Q: Which surface of the target does this minibinder cover? The target is the damage-inducible protein DinB from Bacillales.

Target sequence: MNEYIKSVLNQIHIAVNSTIDIMDKLETSDLAIQPTENKLSIGQLAAHLSLICQADLLISNEASEEQMSIFYSSNHLQTILEMKETLLANYNLLENRYLEYTKEELMQTTTSYWGVSYTRFEWLLEISSHLYHHRGQLHAMLVHCVGKDPEVALFE

Starting design: RTLAELVAALEDPLRLLLHNDDDFHYLAPAAYALISELAAQAGGTASPDNENGFESADLPPEAKDLIRRTYAAIREKKQQRQQQRQQQQ

A: It covers a helical face and neighbouring loops. The binder's second helix lies against the target's His48, Met68 and Tyr72 and reaches its Tyr113 and Trp114. The first helix meets the target loop from Asn38 to Leu40, while a binder loop and the fourth helix face an acidic patch, the target's Glu65 and Glu66. All structures and binding effects here are computed, not measured.

Q: With the starting design as the incumbent, what do H25T, Y26Q and E37L do?

A: They are predicted to weaken binding greatly. In the incumbent, binder His25 hydrogen-bonds to target Tyr113 and Trp114, binder Tyr26 rests against target His48 and Tyr72, and binder Glu37 has no stable partner. The variant cannot be placed reliably, perhaps because smaller polar side chains cannot replace the rings on this aromatic surface.

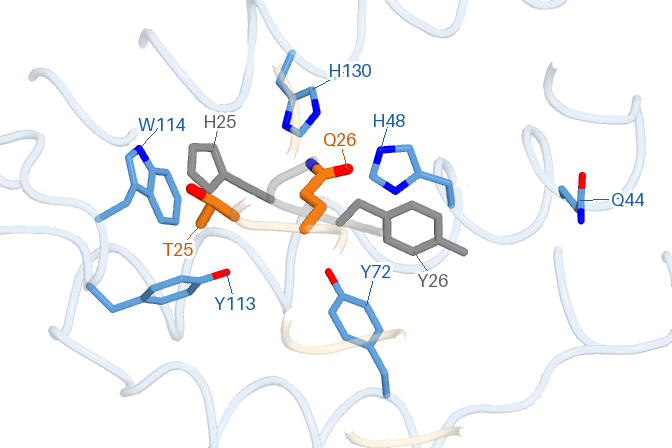
Y26Q and H25T laid onto the incumbent's pose near target His48, Tyr72 and Trp114, with old side chains gray, new ones orange and target residues blue. Only one of the repeated predictions is pictured each time, with dashes for its possible hydrogen bonds; only those that persist from model to model count as bonds in the text.

Q: What about R15E with D49N?

A: Predicted affinity decreases. Binder Arg15 hydrogen-bonds to target Asn38 and lies against it, whereas the shorter glutamate only grazes it. Binder Asn49 removes a negative charge near target Glu66 but makes little contact, so any relief seems insufficient to offset the loss.

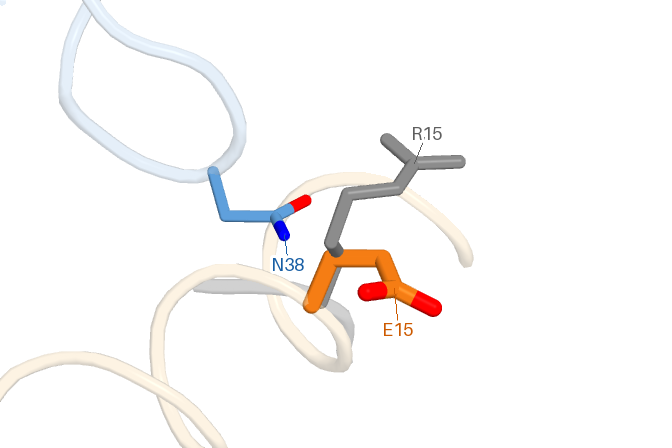
R15E beside target Asn38.

Q: How do N20E, A28Y and P29W fare?

A: This variant is a far poorer predicted binder. The incumbent's Asn20 hydrogen-bonds to target Asn38 and Lys39, its Ala28 brushes target Glu65, and its Pro29 sits on target Met68 and Tyr72. No dependable pose emerges, so crowding by the large rings and lost hydrogen bonds are only possible explanations.

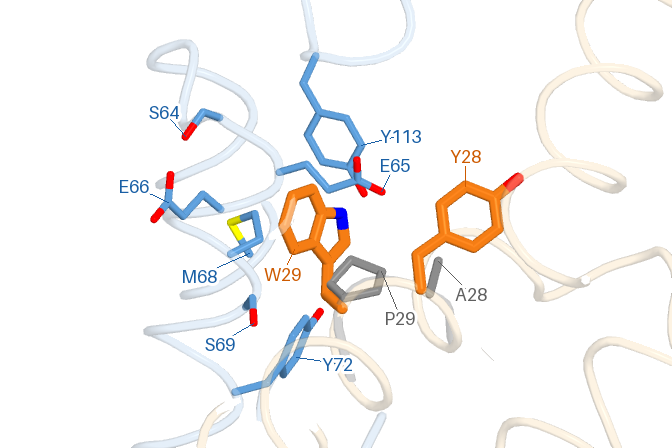
P29W and A28Y laid onto the incumbent's pose near target Glu65, Met68 and Tyr72.

Q: And Y26N with L27T?

A: These are expected to reduce affinity sharply, and the binder's placement becomes uncertain. Binder Leu27 has no lasting target contact, though it may support the fold. At binder position 26, asparagine probably cannot cover target His48 and Tyr72 as tyrosine does.

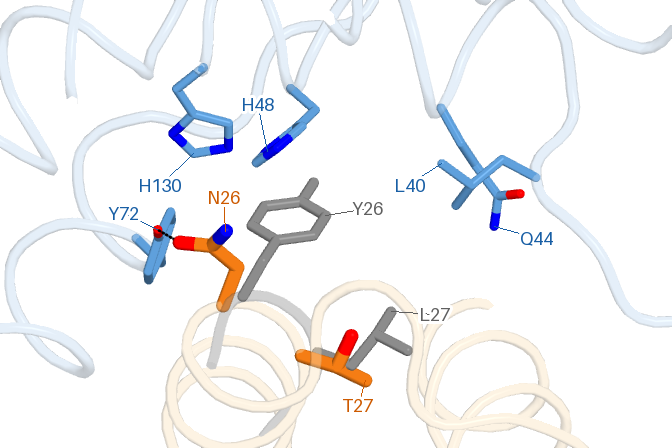
Y26N and L27T near target Leu40, His48 and Tyr72.

Q: What happens with D12Y and L16Y in the first helix?

A: Predicted affinity decreases steeply. The incumbent's Asp12 only skims target Gln44, but its Leu16 nestles against target Lys39 and Leu40. Tyrosine may be too bulky for that spot, although the variant has no trustworthy pose to show it.

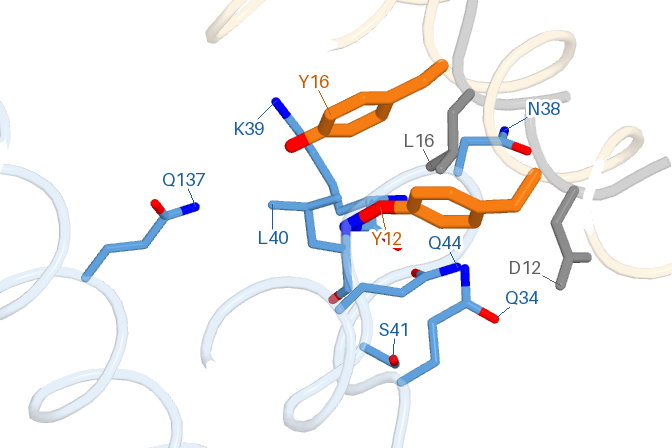
L16Y and D12Y near target Lys39, Leu40 and Gln44.

Q: What do P29Q and D49E do?

A: They are predicted to strengthen binding, and this variant becomes the incumbent. Binder Gln29 keeps proline's contact with target Met68 and Tyr72 and adds hydrogen bonds to the target's Tyr113 and the backbone of its Glu65 and Ser69. Glutamine seems to suit the site because its methylenes can pack while its amide reaches polar groups.

Binder Glu49 lies against target Glu66 and makes a backbone hydrogen bond with it despite their like charges. Binder Tyr32 and Ser47 also gain hydrogen bonds, while binder His25 and Ala33 lose theirs. Neither edit can take the credit alone.

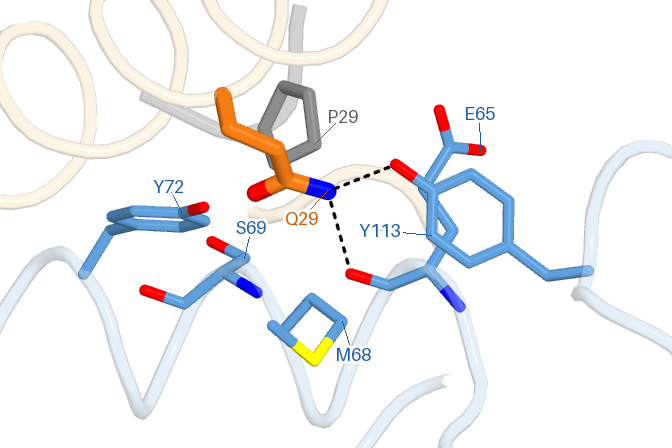
P29Q among target Glu65, Met68, Ser69, Tyr72 and Tyr113.

Q: How about L16F with E49K?

A: The pair is expected to reduce affinity greatly, and leaves no reliable pose. Lysine looks like a natural partner for target Glu66, but it replaces a glutamate already fitted against that residue. Phenylalanine may also fit the target's Asn38 and Lys39 less well than binder Leu16 does, echoing the tyrosine variant.

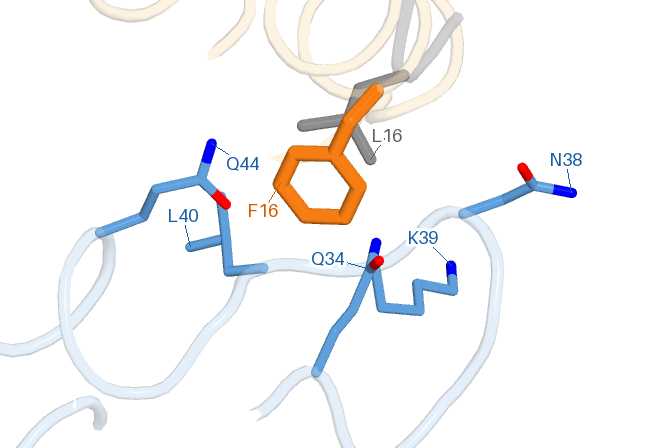
L16F laid onto the incumbent's pose near target Asn38, Lys39 and Leu40.

Q: And E49S with R85G?

A: That makes a poorer predicted binder. Binder Ser49 keeps the backbone hydrogen bond with target Glu66 and adds another, but loses glutamate's packing. Binder Gly85 gives up arginine's faint contact with target Trp114 and may loosen the fourth helix, since glycine favors flexibility.

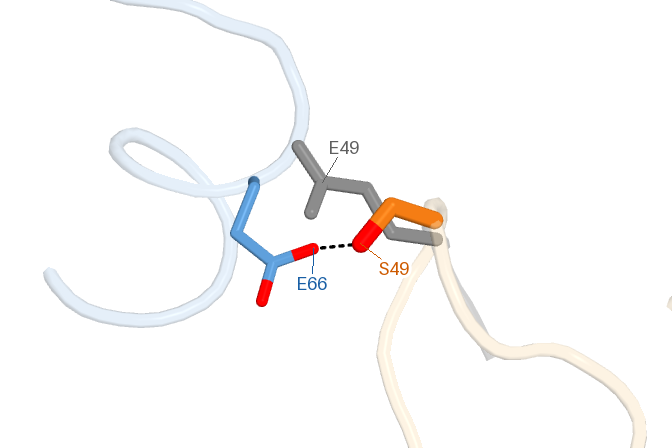
E49S beside target Glu66.

Q: What comes of A30R and A73V?

A: Predicted affinity increases, so both edits are carried forward. Binder Arg30 reaches target Gln44, where alanine had no stable contact, while binder Ala33 slips off target Ser73. Binder position 73 stays clear of the target before and after. Arginine's reach may help, but an effect of valine within the binder cannot be excluded.

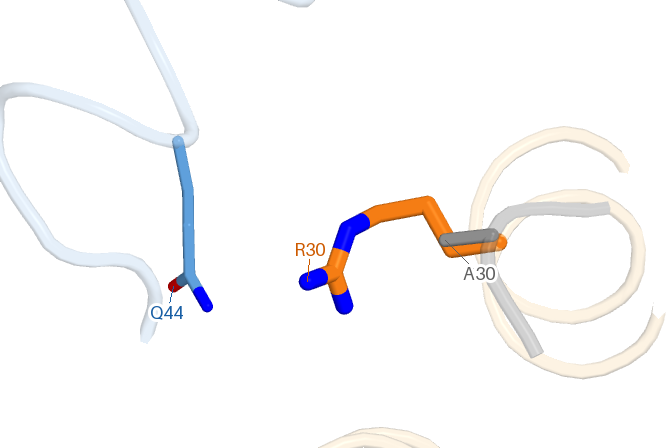
A30R beside target Gln44.

Q: How do L3Q and E49D compare with that?

A: Predicted affinity is essentially unchanged, and the incumbent stays. Binder position 3 has no stable target contact, and binder Asp49 meets target Glu66 just as glutamate does. Either acid appears acceptable there.

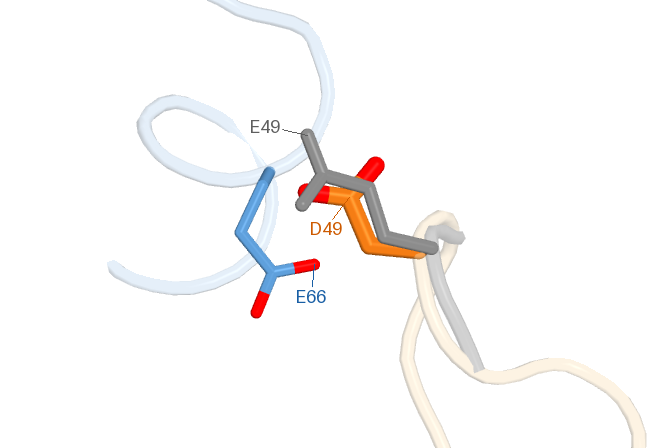
E49D beside target Glu66.

Q: What about R15Q, K78R and R85Q?

A: Together they are predicted to weaken binding substantially. Binder Arg78 preserves lysine's salt bridge with target Glu65. However, the glutamines lose the hydrogen bonds from binder Arg15 to target Asn38 and from binder Arg85 to the backbone of target Trp114 and Gly115, plausibly for lack of reach. Binder Glu49 also loses its backbone hydrogen bond.

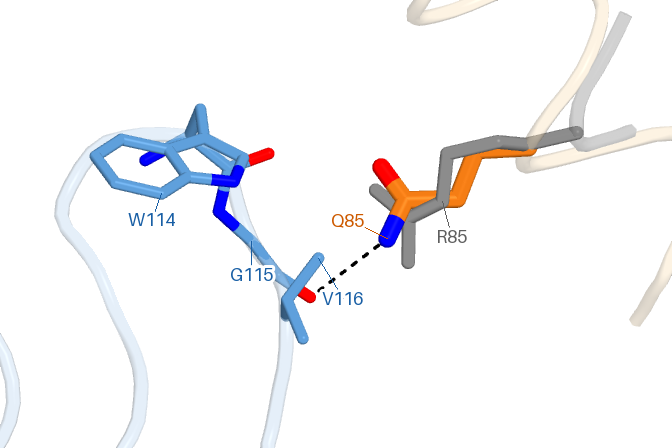
R85Q near target Trp114, Gly115 and Val116.

Q: And H19S, S36Q and K78N?

A: Predicted affinity decreases by a wide margin. Binder Ser19 keeps the backbone hydrogen bond with target Lys39 but lacks histidine's contact with target Asn38, and the neutral binder Asn78 loses the salt bridge to target Glu65. The binder's Arg30 packing and Glu49 backbone hydrogen bond go too. A new hydrogen bond from binder Gln36 to target Ser69 apparently cannot compensate.

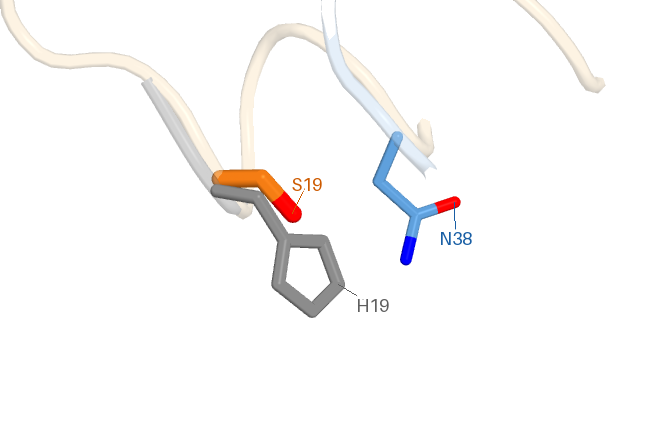
H19S beside target Asn38.

Q: What do Q29D and R30K do?

A: They are expected to reduce affinity. Binder Asp29 still contacts target Met68, Tyr72 and Tyr113, but it cannot donate hydrogen bonds to the target backbone as glutamine can, and it brings negative charge near target Glu65. Binder Lys30 leans on target Tyr72 instead of Gln44, and binder Tyr32 and Ser47 lose their hydrogen bonds. A neutral amide probably suits position 29 better.

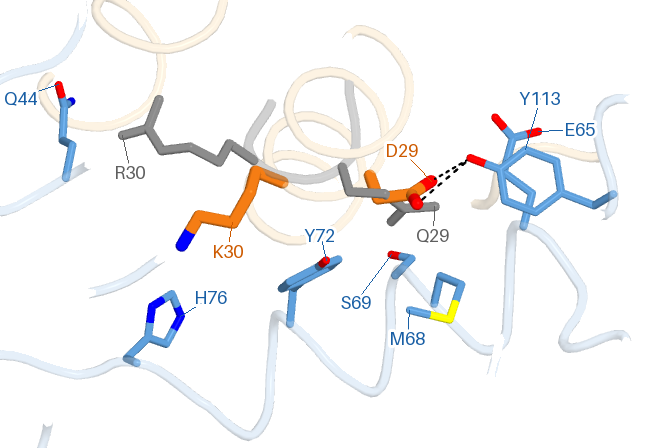
Q29D and R30K near target Gln44, Glu65, Met68, Tyr72 and Tyr113.

Q: How do P13A, E49D and S56G fare?

A: They are expected to enhance affinity, making this variant the incumbent. The contacts do not explain why. Binder positions 13 and 56 have no stable target partners, and binder Asp49 keeps the same contacts with target Glu66. Binder Ala33 regains target Ser73, while binder Asn20 loses its packing against target Lys39. Removing a proline might steady the first helix, but that is conjecture.

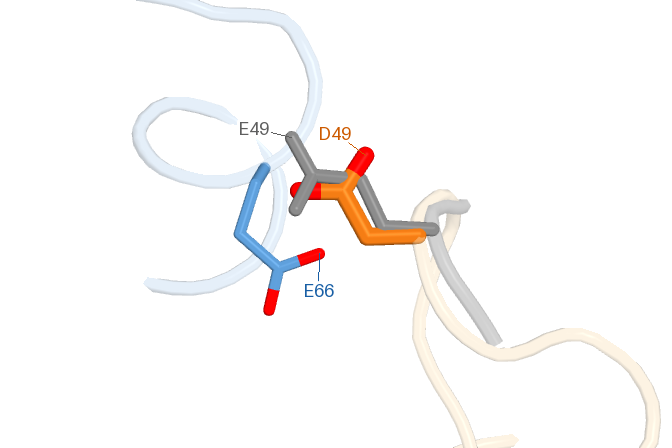
E49D next to target Glu66.

Q: What happens with L3Q and L18K?

A: The variant is about as good a predicted binder as the incumbent, which is retained. Neither binder position holds a target contact before or after, which may be why polar side chains are tolerated.

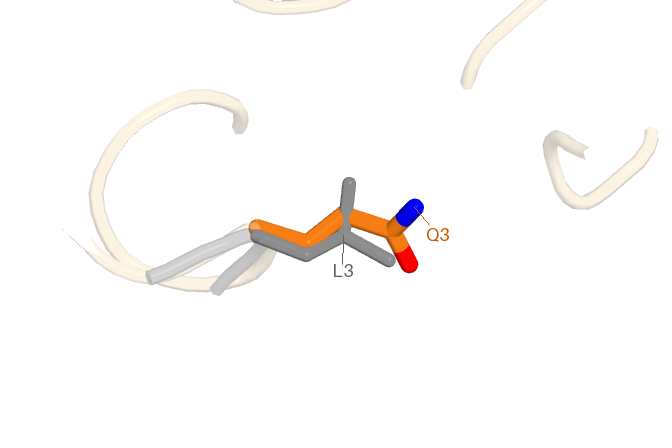
L3Q, with no target residue close enough to be drawn.

Q: What about L16E, H25I and Y26S?

A: These are predicted to weaken binding severely. They replace the binder's leucine against target Lys39 and Leu40, its histidine against target Trp114, and its tyrosine against target His48 and Tyr72. The variant has no credible pose, plausibly because packing is disturbed on both helices at once.

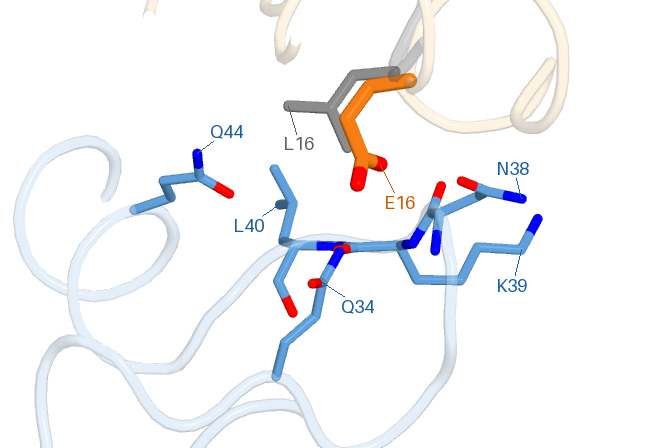
L16E laid onto the incumbent's pose near target Asn38, Lys39 and Leu40.

Q: And Y26K with A33P?

A: This is a much poorer predicted binder, with an uncertain placement. Lysine lacks the flat ring that binder Tyr26 presents to target His48 and Tyr72. Proline may distort the second helix where binder Ala33 meets target Tyr72 and Ser73. Either edit could be responsible.

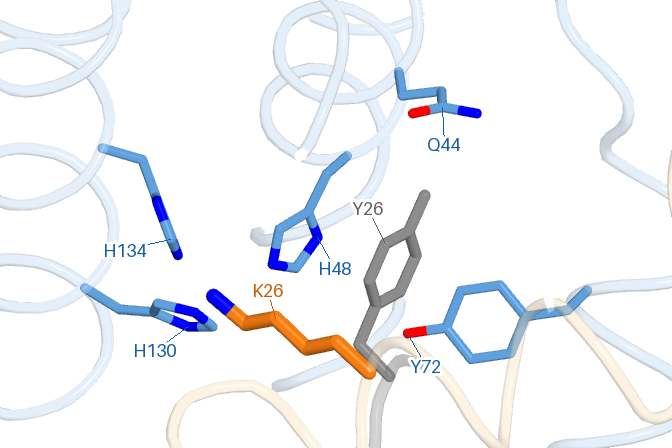
Y26K laid onto the incumbent's pose near target His48, Tyr72 and His130.

Q: Which design is best overall?

A: The one carrying P13A, P29Q, A30R, S56G and A73V, with position 49 back at aspartate. It is a far better predicted binder than the starting design, although its model no longer shows a stable contact for binder Arg30.

Final design: RTLAELVAALEDALRLLLHNDDDFHYLAQRAYALISELAAQAGGTASPDNENGFEGADLPPEAKDLIRRTYAVIREKKQQRQQQRQQQQ

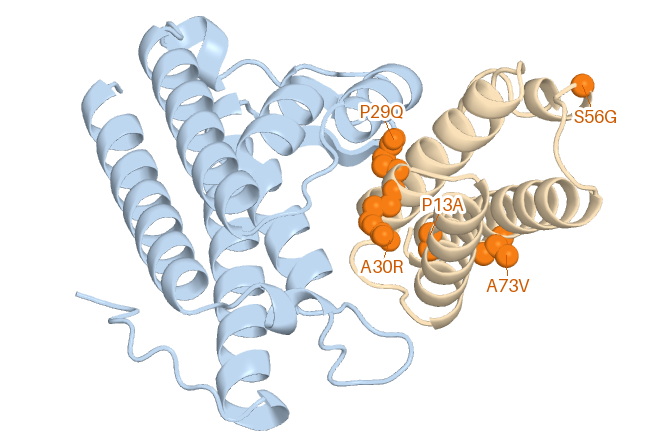
The whole final complex, with the target pale blue, the binder pale orange and side chains that differ from the start as orange spheres.

Q: What does this target want from a binder?

A: The predictions favor glutamine at binder position 29, packing on target Met68 and Tyr72 while hydrogen-bonding to nearby backbone. They favor rings at binder positions 25 and 26, against the target's Trp114, His48 and Tyr72, with a small alanine at binder position 33. Along the target's Asn38 to Leu40 loop, they favor the binder's aliphatic Leu16 and polar His19 and Asn20. At the acidic patch, binder Lys78 supplies a positive partner for target Glu65, while either acid at binder position 49 can lie against target Glu66.

They disfavor variants that remove binder Tyr26, put a ring or an acid at binder position 16, put tryptophan or aspartate at 29, or neutralize 78. Variants replacing binder Arg15 or Arg85 also fare worse, though neither has a stable contact in the final model. Because every variant combines edits, each of these single-position preferences remains an inference.